The target is 2-C-methyl-D-erythritol 2,4-cyclodiphosphate synthase from Desulfitobacterium hafniense, an enzyme of isoprenoid precursor biosynthesis. The site is formed mostly by loops rich in charged residues, bordered by a short stretch of helix.

The target sequence is: MLRVGIGYDVHALVAGRPLILAGIDIPHEKGLLGHSDADVLTHTLMDALLGALALGDLGKHFPDTDERYRGISSMKLLEQVMKLLEERGYAIGNIDCIIAAQRPKLAPYIPQMRENLARALKTDLENVSVKATTTERLGFEGREEGISSQAIVCLVKV

The starting design is an 87-residue minibinder: MTLAERKARYKRYLQEFREYQAEEMAKLKKENPGASEEEYMAKRDKMYDMFDDFFAEIYKRALETLYNISDEEFERRFGAFKKKLNQ

Predicted complex (target, then binder):
């Protein structure tokens, strides 16, 4: 039996924060705002995974008010979400992700993002797709006010 | 130096580079007070392109080198790069 989930998330770009995407510290003068490491790609993926199991969203499972999660790596939270999948007898079929950002250029980092996610998701690299795009200077992404991400996941019963 | 110590030192270099970029971008407006918005954005884009290419090369070299080089070679590559950046 197949299950599908979608995720969408946005974080503001601000000075004085690191830019973390799929666990990679990407050099740039601005980074993403949040209580965790604000890894918008990993957050979006977790929302898709939780959604595929009808378990709500990231905020339900890891509330911003919980001090245990201040500053935590989102890759660590992803490990916990994967335990929920495994407990229910599901594995990754495939995933497809978008990062919408005007700056910085993300293409050089995408191969390692895919490797990090494939390892965390316990799946083959060929099942993990990550794509970056600008919005042609339109909207908040184009004005470099934030980065958005979208994800779709397919889960398979094992 | 352990792999964990090399990674930690690399992260400190990244913070220095990030701060340097922020300083240079802040100077751009001060150094071009008469520029039109269009002229300023063009200069800004060129500077970001330069930094993006620079950081991508550092990242690629870090991936290739953090695990497979001596401590002396690690310091030579990143130390020389830091000097180059400060020019």
């Amino acid at each position: 039996m197949l299950r599908v989930g979608i995720g969408y998330d946005v974080h503001a770009l601000v000075a004085g924060r690191p830019l973390i995407l799929a666990g990679i510290d990407i050099p740039h003068e601005k980074g993403l705002l949040g209580h965790s490491d604000a890894d918008v790609l990993t957050h979006t993926l977790m929302d898709a995974l939780l959604g595929a199991l009808a378990l709500g969203d990231l905020g339900k499972h890891f509330p911003d008010t919980d001090e245990r999660y201040r500053g935590i790596s989102s890759m660590k939270l992803l490990e916990q979400v994967m335990k929920l999948l495994e407990e229910r007898g599901y594995a990754i079929g495939n995933i497809d992700c978008i990062i919408a950002a005007q700056r910085p250029k993300l293409a050089p980092y995408i191969p390692q993002m895919r490797e990090n996610l494939a390892r965390a998701l316990k799946t083959d690299l060929e099942n993990v797709s990550v794509k970056a795009t600008t919005t042609e200077r339109l909207g908040f992404e184009g004005r470099e006010e934030g980065i958005s991400s979208q994800a779709i996941v397919c889960l398979v019963k094992v | 130096m352990t792999l964990a110590e090399r990674k930690a030192r690399y992260k400190r270099y990244l913070q220095e580079f990030r701060e340097y970029q922020a300083e240079e971008m802040a100077k751009l407006k001060k150094e071009n007070p008469g520029a039109s918005e269009e002229e300023y954005m063009a200069k800004r884009d060129k500077m970001y392109d330069m930094f993006d290419d620079f950081f991508a090369e550092i990242y690629k070299r870090a991936l290739e080198t953090l695990y497979n080089i001596s401590d002396e070679e690690f310091e030579r590559r990143f130390g020389a790069f830091k000097k180059k950046l400060n020019q």

Helix 1 of the binder lies against the target loop running from D25 to E29. Helix 2 spans the site, from the target's R137 and E144, past R103 and K105, to I24, P108 and Y109. Each trial makes one change to the incumbent, the best design so far. None of these binders has been made or assayed, and all structures and outcomes are computed predictions.

## Trial 1: D45L

The binder's D45, on helix 2, forms salt bridges with the target's R103 and R137. Changing it to leucine is predicted to be severely damaging. No reliable bound arrangement emerges, so new contacts cannot be assigned. Leucine resembles aspartate in shape but is nonpolar, and probably leaves the arginines poorly compensated.

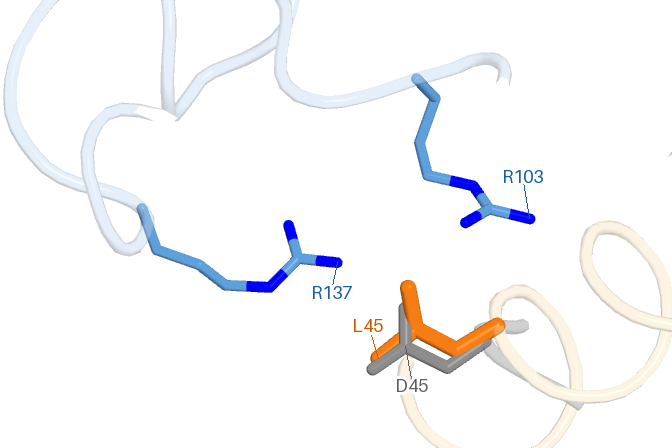
D45L beside target R103 and R137, with the old side chain in gray, the new one in orange and target residues in blue. In every panel, a dashed line is a polar contact in that particular model; some don't hold up in repeat predictions, and the text doesn't count them.

## Trial 2: D45Q

D45Q replaces the same partner of the target's R103 and R137 with a neutral amide. The variant underperforms the starting design in silico, and its placement is also uncertain. Glutamine can still accept hydrogen bonds, which may explain why it costs less than leucine, but the position appears to favor a negative charge.

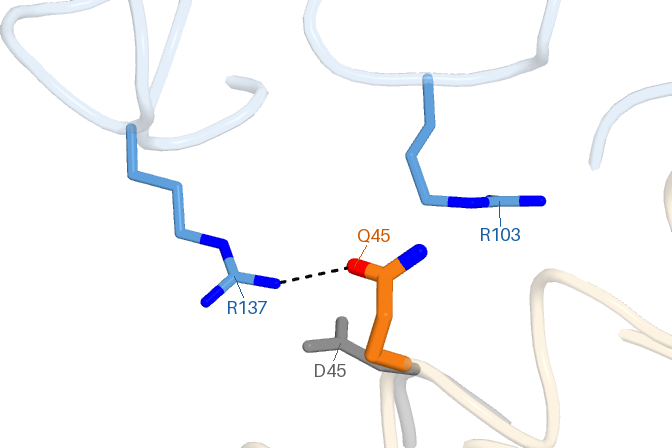
D45Q with target R103 and R137.

## Trial 3: Y48N

Y48, on binder helix 2, rests against the target's H28, E29 and R103 and hydrogen-bonds to E29. With asparagine here, the design is expected to be a much weaker binder. The complex cannot be modelled with confidence. A short amide plausibly lacks the reach and surface with which tyrosine spans neighboring loops.

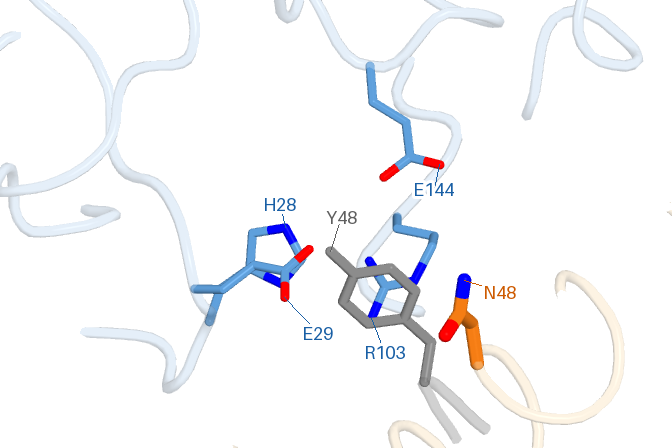
Y48N with target H28, E29, R103 and E144.

## Trial 4: D49P

D49P puts proline in place of a helix 2 aspartate that pairs with the target's R103 and K105. The change is predicted to be highly damaging, and leaves the binder without a well-defined position. Besides removing the charge, proline cannot donate a backbone hydrogen bond and may distort the helix.

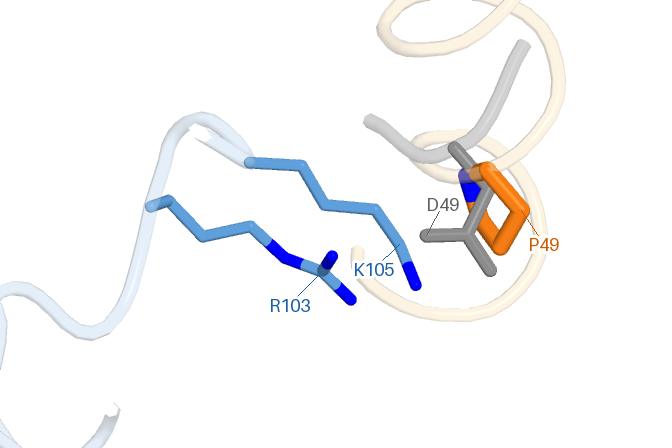
D49P with target R103 and K105.

## Trial 5: D49F

D49F exchanges that aspartate, with its salt bridges to the target's R103 and K105, for an aromatic residue. The variant greatly underperforms the starting design in silico, again with no dependable binding geometry. Since phenylalanine is compatible with a helix, the lost charge is the simplest explanation common to both substitutions.

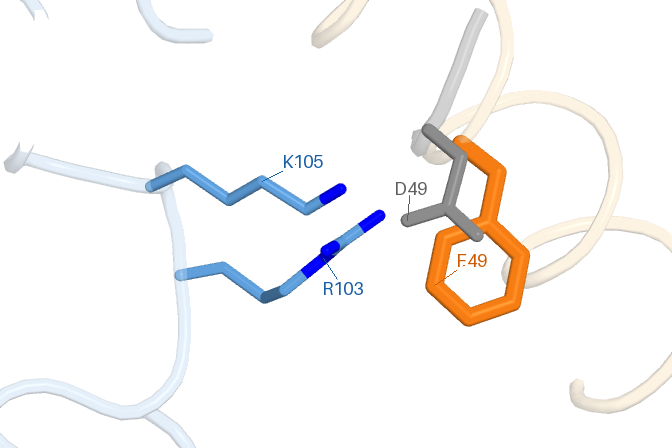
D49F with target R103 and K105.

## Trial 6: Y59F

Farther along helix 2, the binder's Y59 lies against the target's I24 and Y109, and Y59F removes only its hydroxyl. The result is expected to be a much stronger binder and becomes the incumbent. F59 keeps these neighbors and also meets the target's Q112, while the binder's F17 gains contact with the target's P27. This largely nonpolar patch may suit a plain ring because burying a hydroxyl without a hydrogen-bond partner is costly.

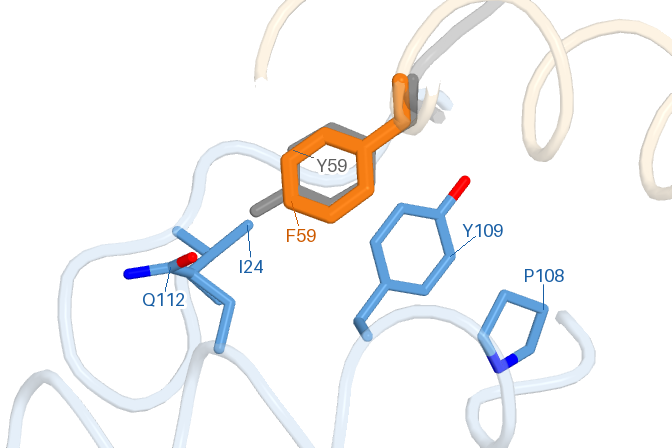
Y59F with target I24, P108, Y109 and Q112.

## Trial 7: Y48N

Y48N is now applied to the incumbent carrying F59, in which Y48 hydrogen-bonds to the target's E29 and lies against E29 and R103. It is predicted to be strongly damaging here too. N48 touches only R103. Elsewhere, binder F17 parts from target P27, and binder D49 loses its salt bridge to R103. The tyrosine therefore seems to help seat both helices.

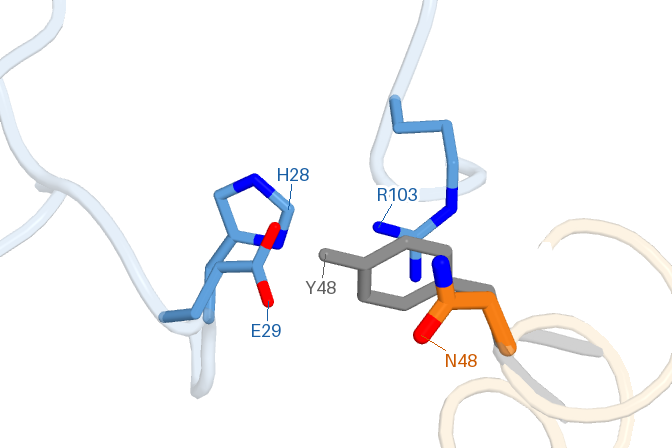
Y48N with target H28, E29 and R103.

## Trial 8: F17I

The binder's F17, on helix 1, leans on the target's P27. With isoleucine in its place, the design is expected to be a weaker binder than the incumbent. I17 makes no persistent target contact, and the salt bridge from binder D53 to target K105 disappears. Isoleucine is hydrophobic, but it is shorter and branches near the backbone, so it probably cannot reach the proline.

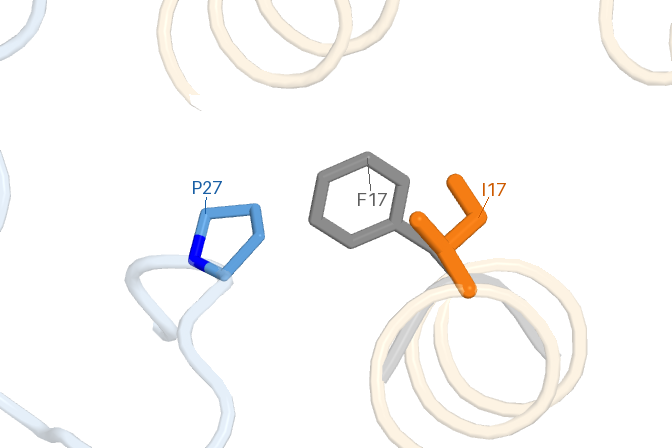
F17I with target P27.

## Trial 9: F55Y

F55 meets the target's P27 from binder helix 2, and F55Y adds a hydroxyl to its ring. The variant underperforms in silico by a wide margin. Y55 still touches P27, so the contacts do not explain the loss. One possibility is that the hydroxyl is shielded from water without finding a partner.

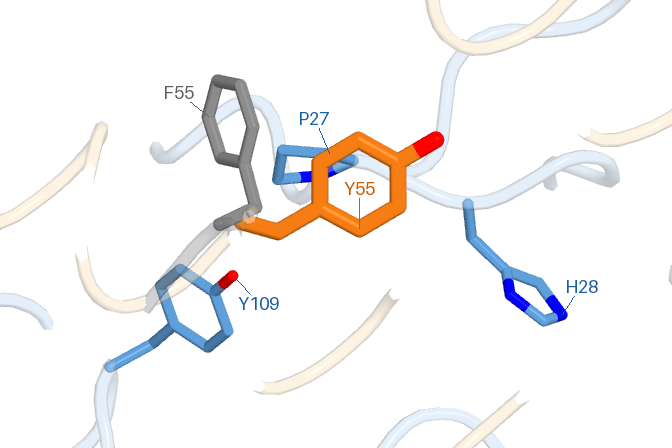
F55Y with target P27, H28 and Y109.

## Trial 10: D52N

D52, on binder helix 2, forms a salt bridge with the target's R103, touches P104 and K105, and hydrogen-bonds to the K105 backbone. Its conversion to asparagine is predicted to be damaging. N52 retains the hydrogen bond and packing at K105 but loses R103 and P104, and binder D53 no longer pairs with K105. Because the shape hardly changes, the missing charge is the likely cause.

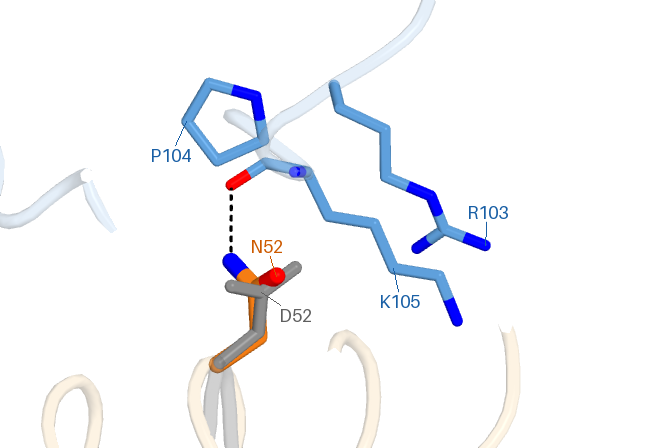
D52N with target R103, P104 and K105.

## Trial 11: M25K

M25K places a positive charge on binder helix 1, where methionine only grazes the target's E29. The design underperforms the incumbent in silico. K25 does lie against E29 and form a salt bridge, but like charges now approach elsewhere: binder R44 nears target R103, and binder D45 nears target E144. These repulsions may outweigh the new pair.

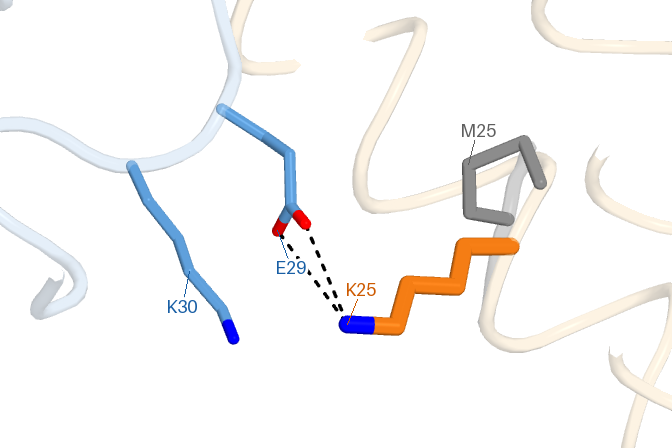
M25K with target E29 and K30.

## Trial 12: R44H

The binder's R44, on helix 2, forms a salt bridge with the target's E144. The histidine variant is expected to be a far weaker binder. H44 has no lasting contact with the target, presumably because it is shorter than arginine and mostly uncharged at neutral pH.

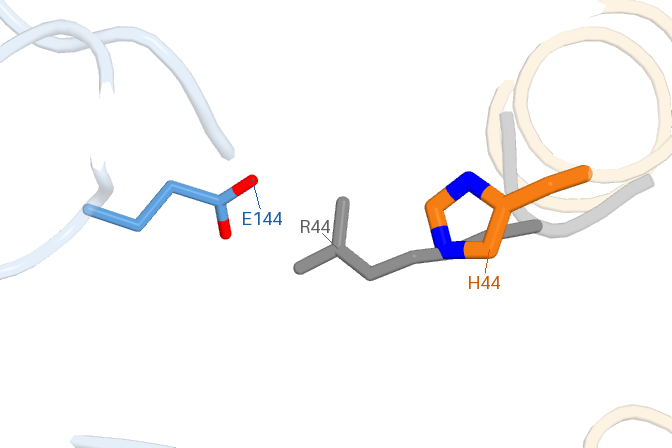
R44H with target E144.

## Trial 13: F59I

F59I substitutes a branched aliphatic side chain for the binder ring that touches the target's I24, Y109 and Q112. The change is predicted to be very damaging. Of these neighbors, I59 keeps only Y109. The binder's Y10 and R18 gain hydrogen bonds to the target backbone at D25 and I26, respectively, but these evidently do not compensate. Together with Y59F, this suggests that the patch favors a side chain that is both broad and nonpolar.

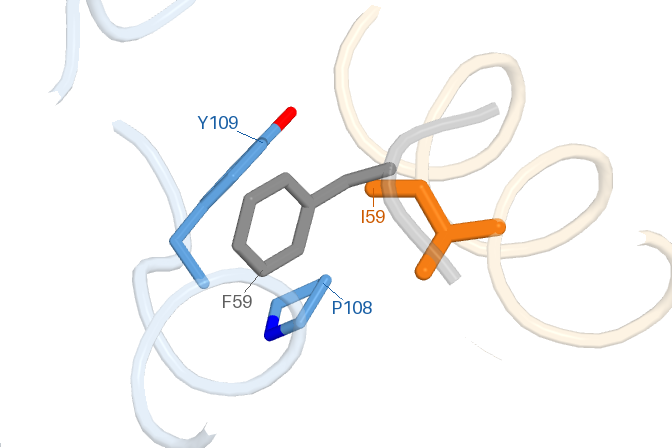
F59I with target P108 and Y109, the old binder superimposed on the new pose.

## Trial 14: R44Y

R44Y replaces the binder arginine that pairs with the target's E144 with tyrosine. The variant heavily underperforms in silico. Y44 reaches E144, touching it and forming a hydrogen bond, but offers no positive charge. Taken with the histidine result, this implies that the charge pair matters more than contact alone.

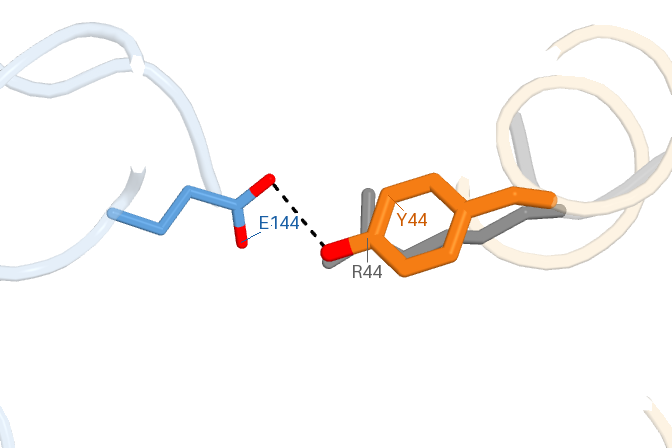
R44Y with target E144.

## Trial 15: F17M

F17M exchanges the helix 1 ring resting on the target's P27 for a flexible, unbranched side chain. The change is predicted to be advantageous and is carried forward. M17 touches P27 just as F17 does, so the contacts alone do not account for the gain. Methionine may supply the reach that isoleucine lacks while fitting the proline more closely than a rigid ring.

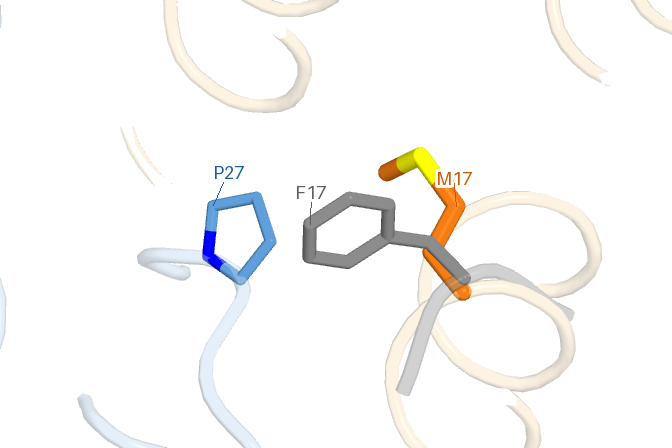
F17M with target P27.

## The final design

The best design carries Y59F and F17M, and its sequence is: MTLAERKARYKRYLQEMREYQAEEMAKLKKENPGASEEEYMAKRDKMYDMFDDFFAEIFKRALETLYNISDEEFERRFGAFKKKLNQ

It is expected to be a much stronger binder than the starting design, and its interface is modelled with confidence. Both retained changes lie at largely nonpolar contacts, outside the central cluster of charges.

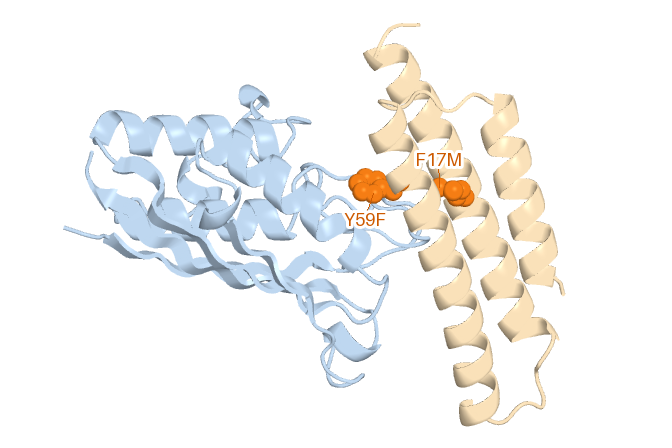
The final complex, with the target in pale blue, the binder in pale orange and the changed side chains, M17 and F59, as orange spheres.

## What the target favors

The predictions favor a binder whose helix 2 complements the charges of the target loops. Aspartates at binder positions 45, 49 and 52 surround the target's R103, with D45 also reaching R137 and D52 the backbone of K105. Arginine at 44 pairs with the target's E144, and tyrosine at 48 spans its E29 and R103. On helix 1, binder L14, R18 and Q21 engage the target loop from D25 to E29, although no trial tests their importance.

At the nonpolar contacts, the predictions favor phenylalanine at binder position 59, against the target's I24, Y109 and Q112, and phenylalanine at 55 with methionine at 17, against its P27. They argue against a ring hydroxyl at 55 or 59, isoleucine at 17 or 59, a short amide at 48, and uncharged replacements at 44, 45, 49 or 52. They also disfavor lysine at 25, where a new salt bridge comes with like-charge encounters elsewhere in the interface.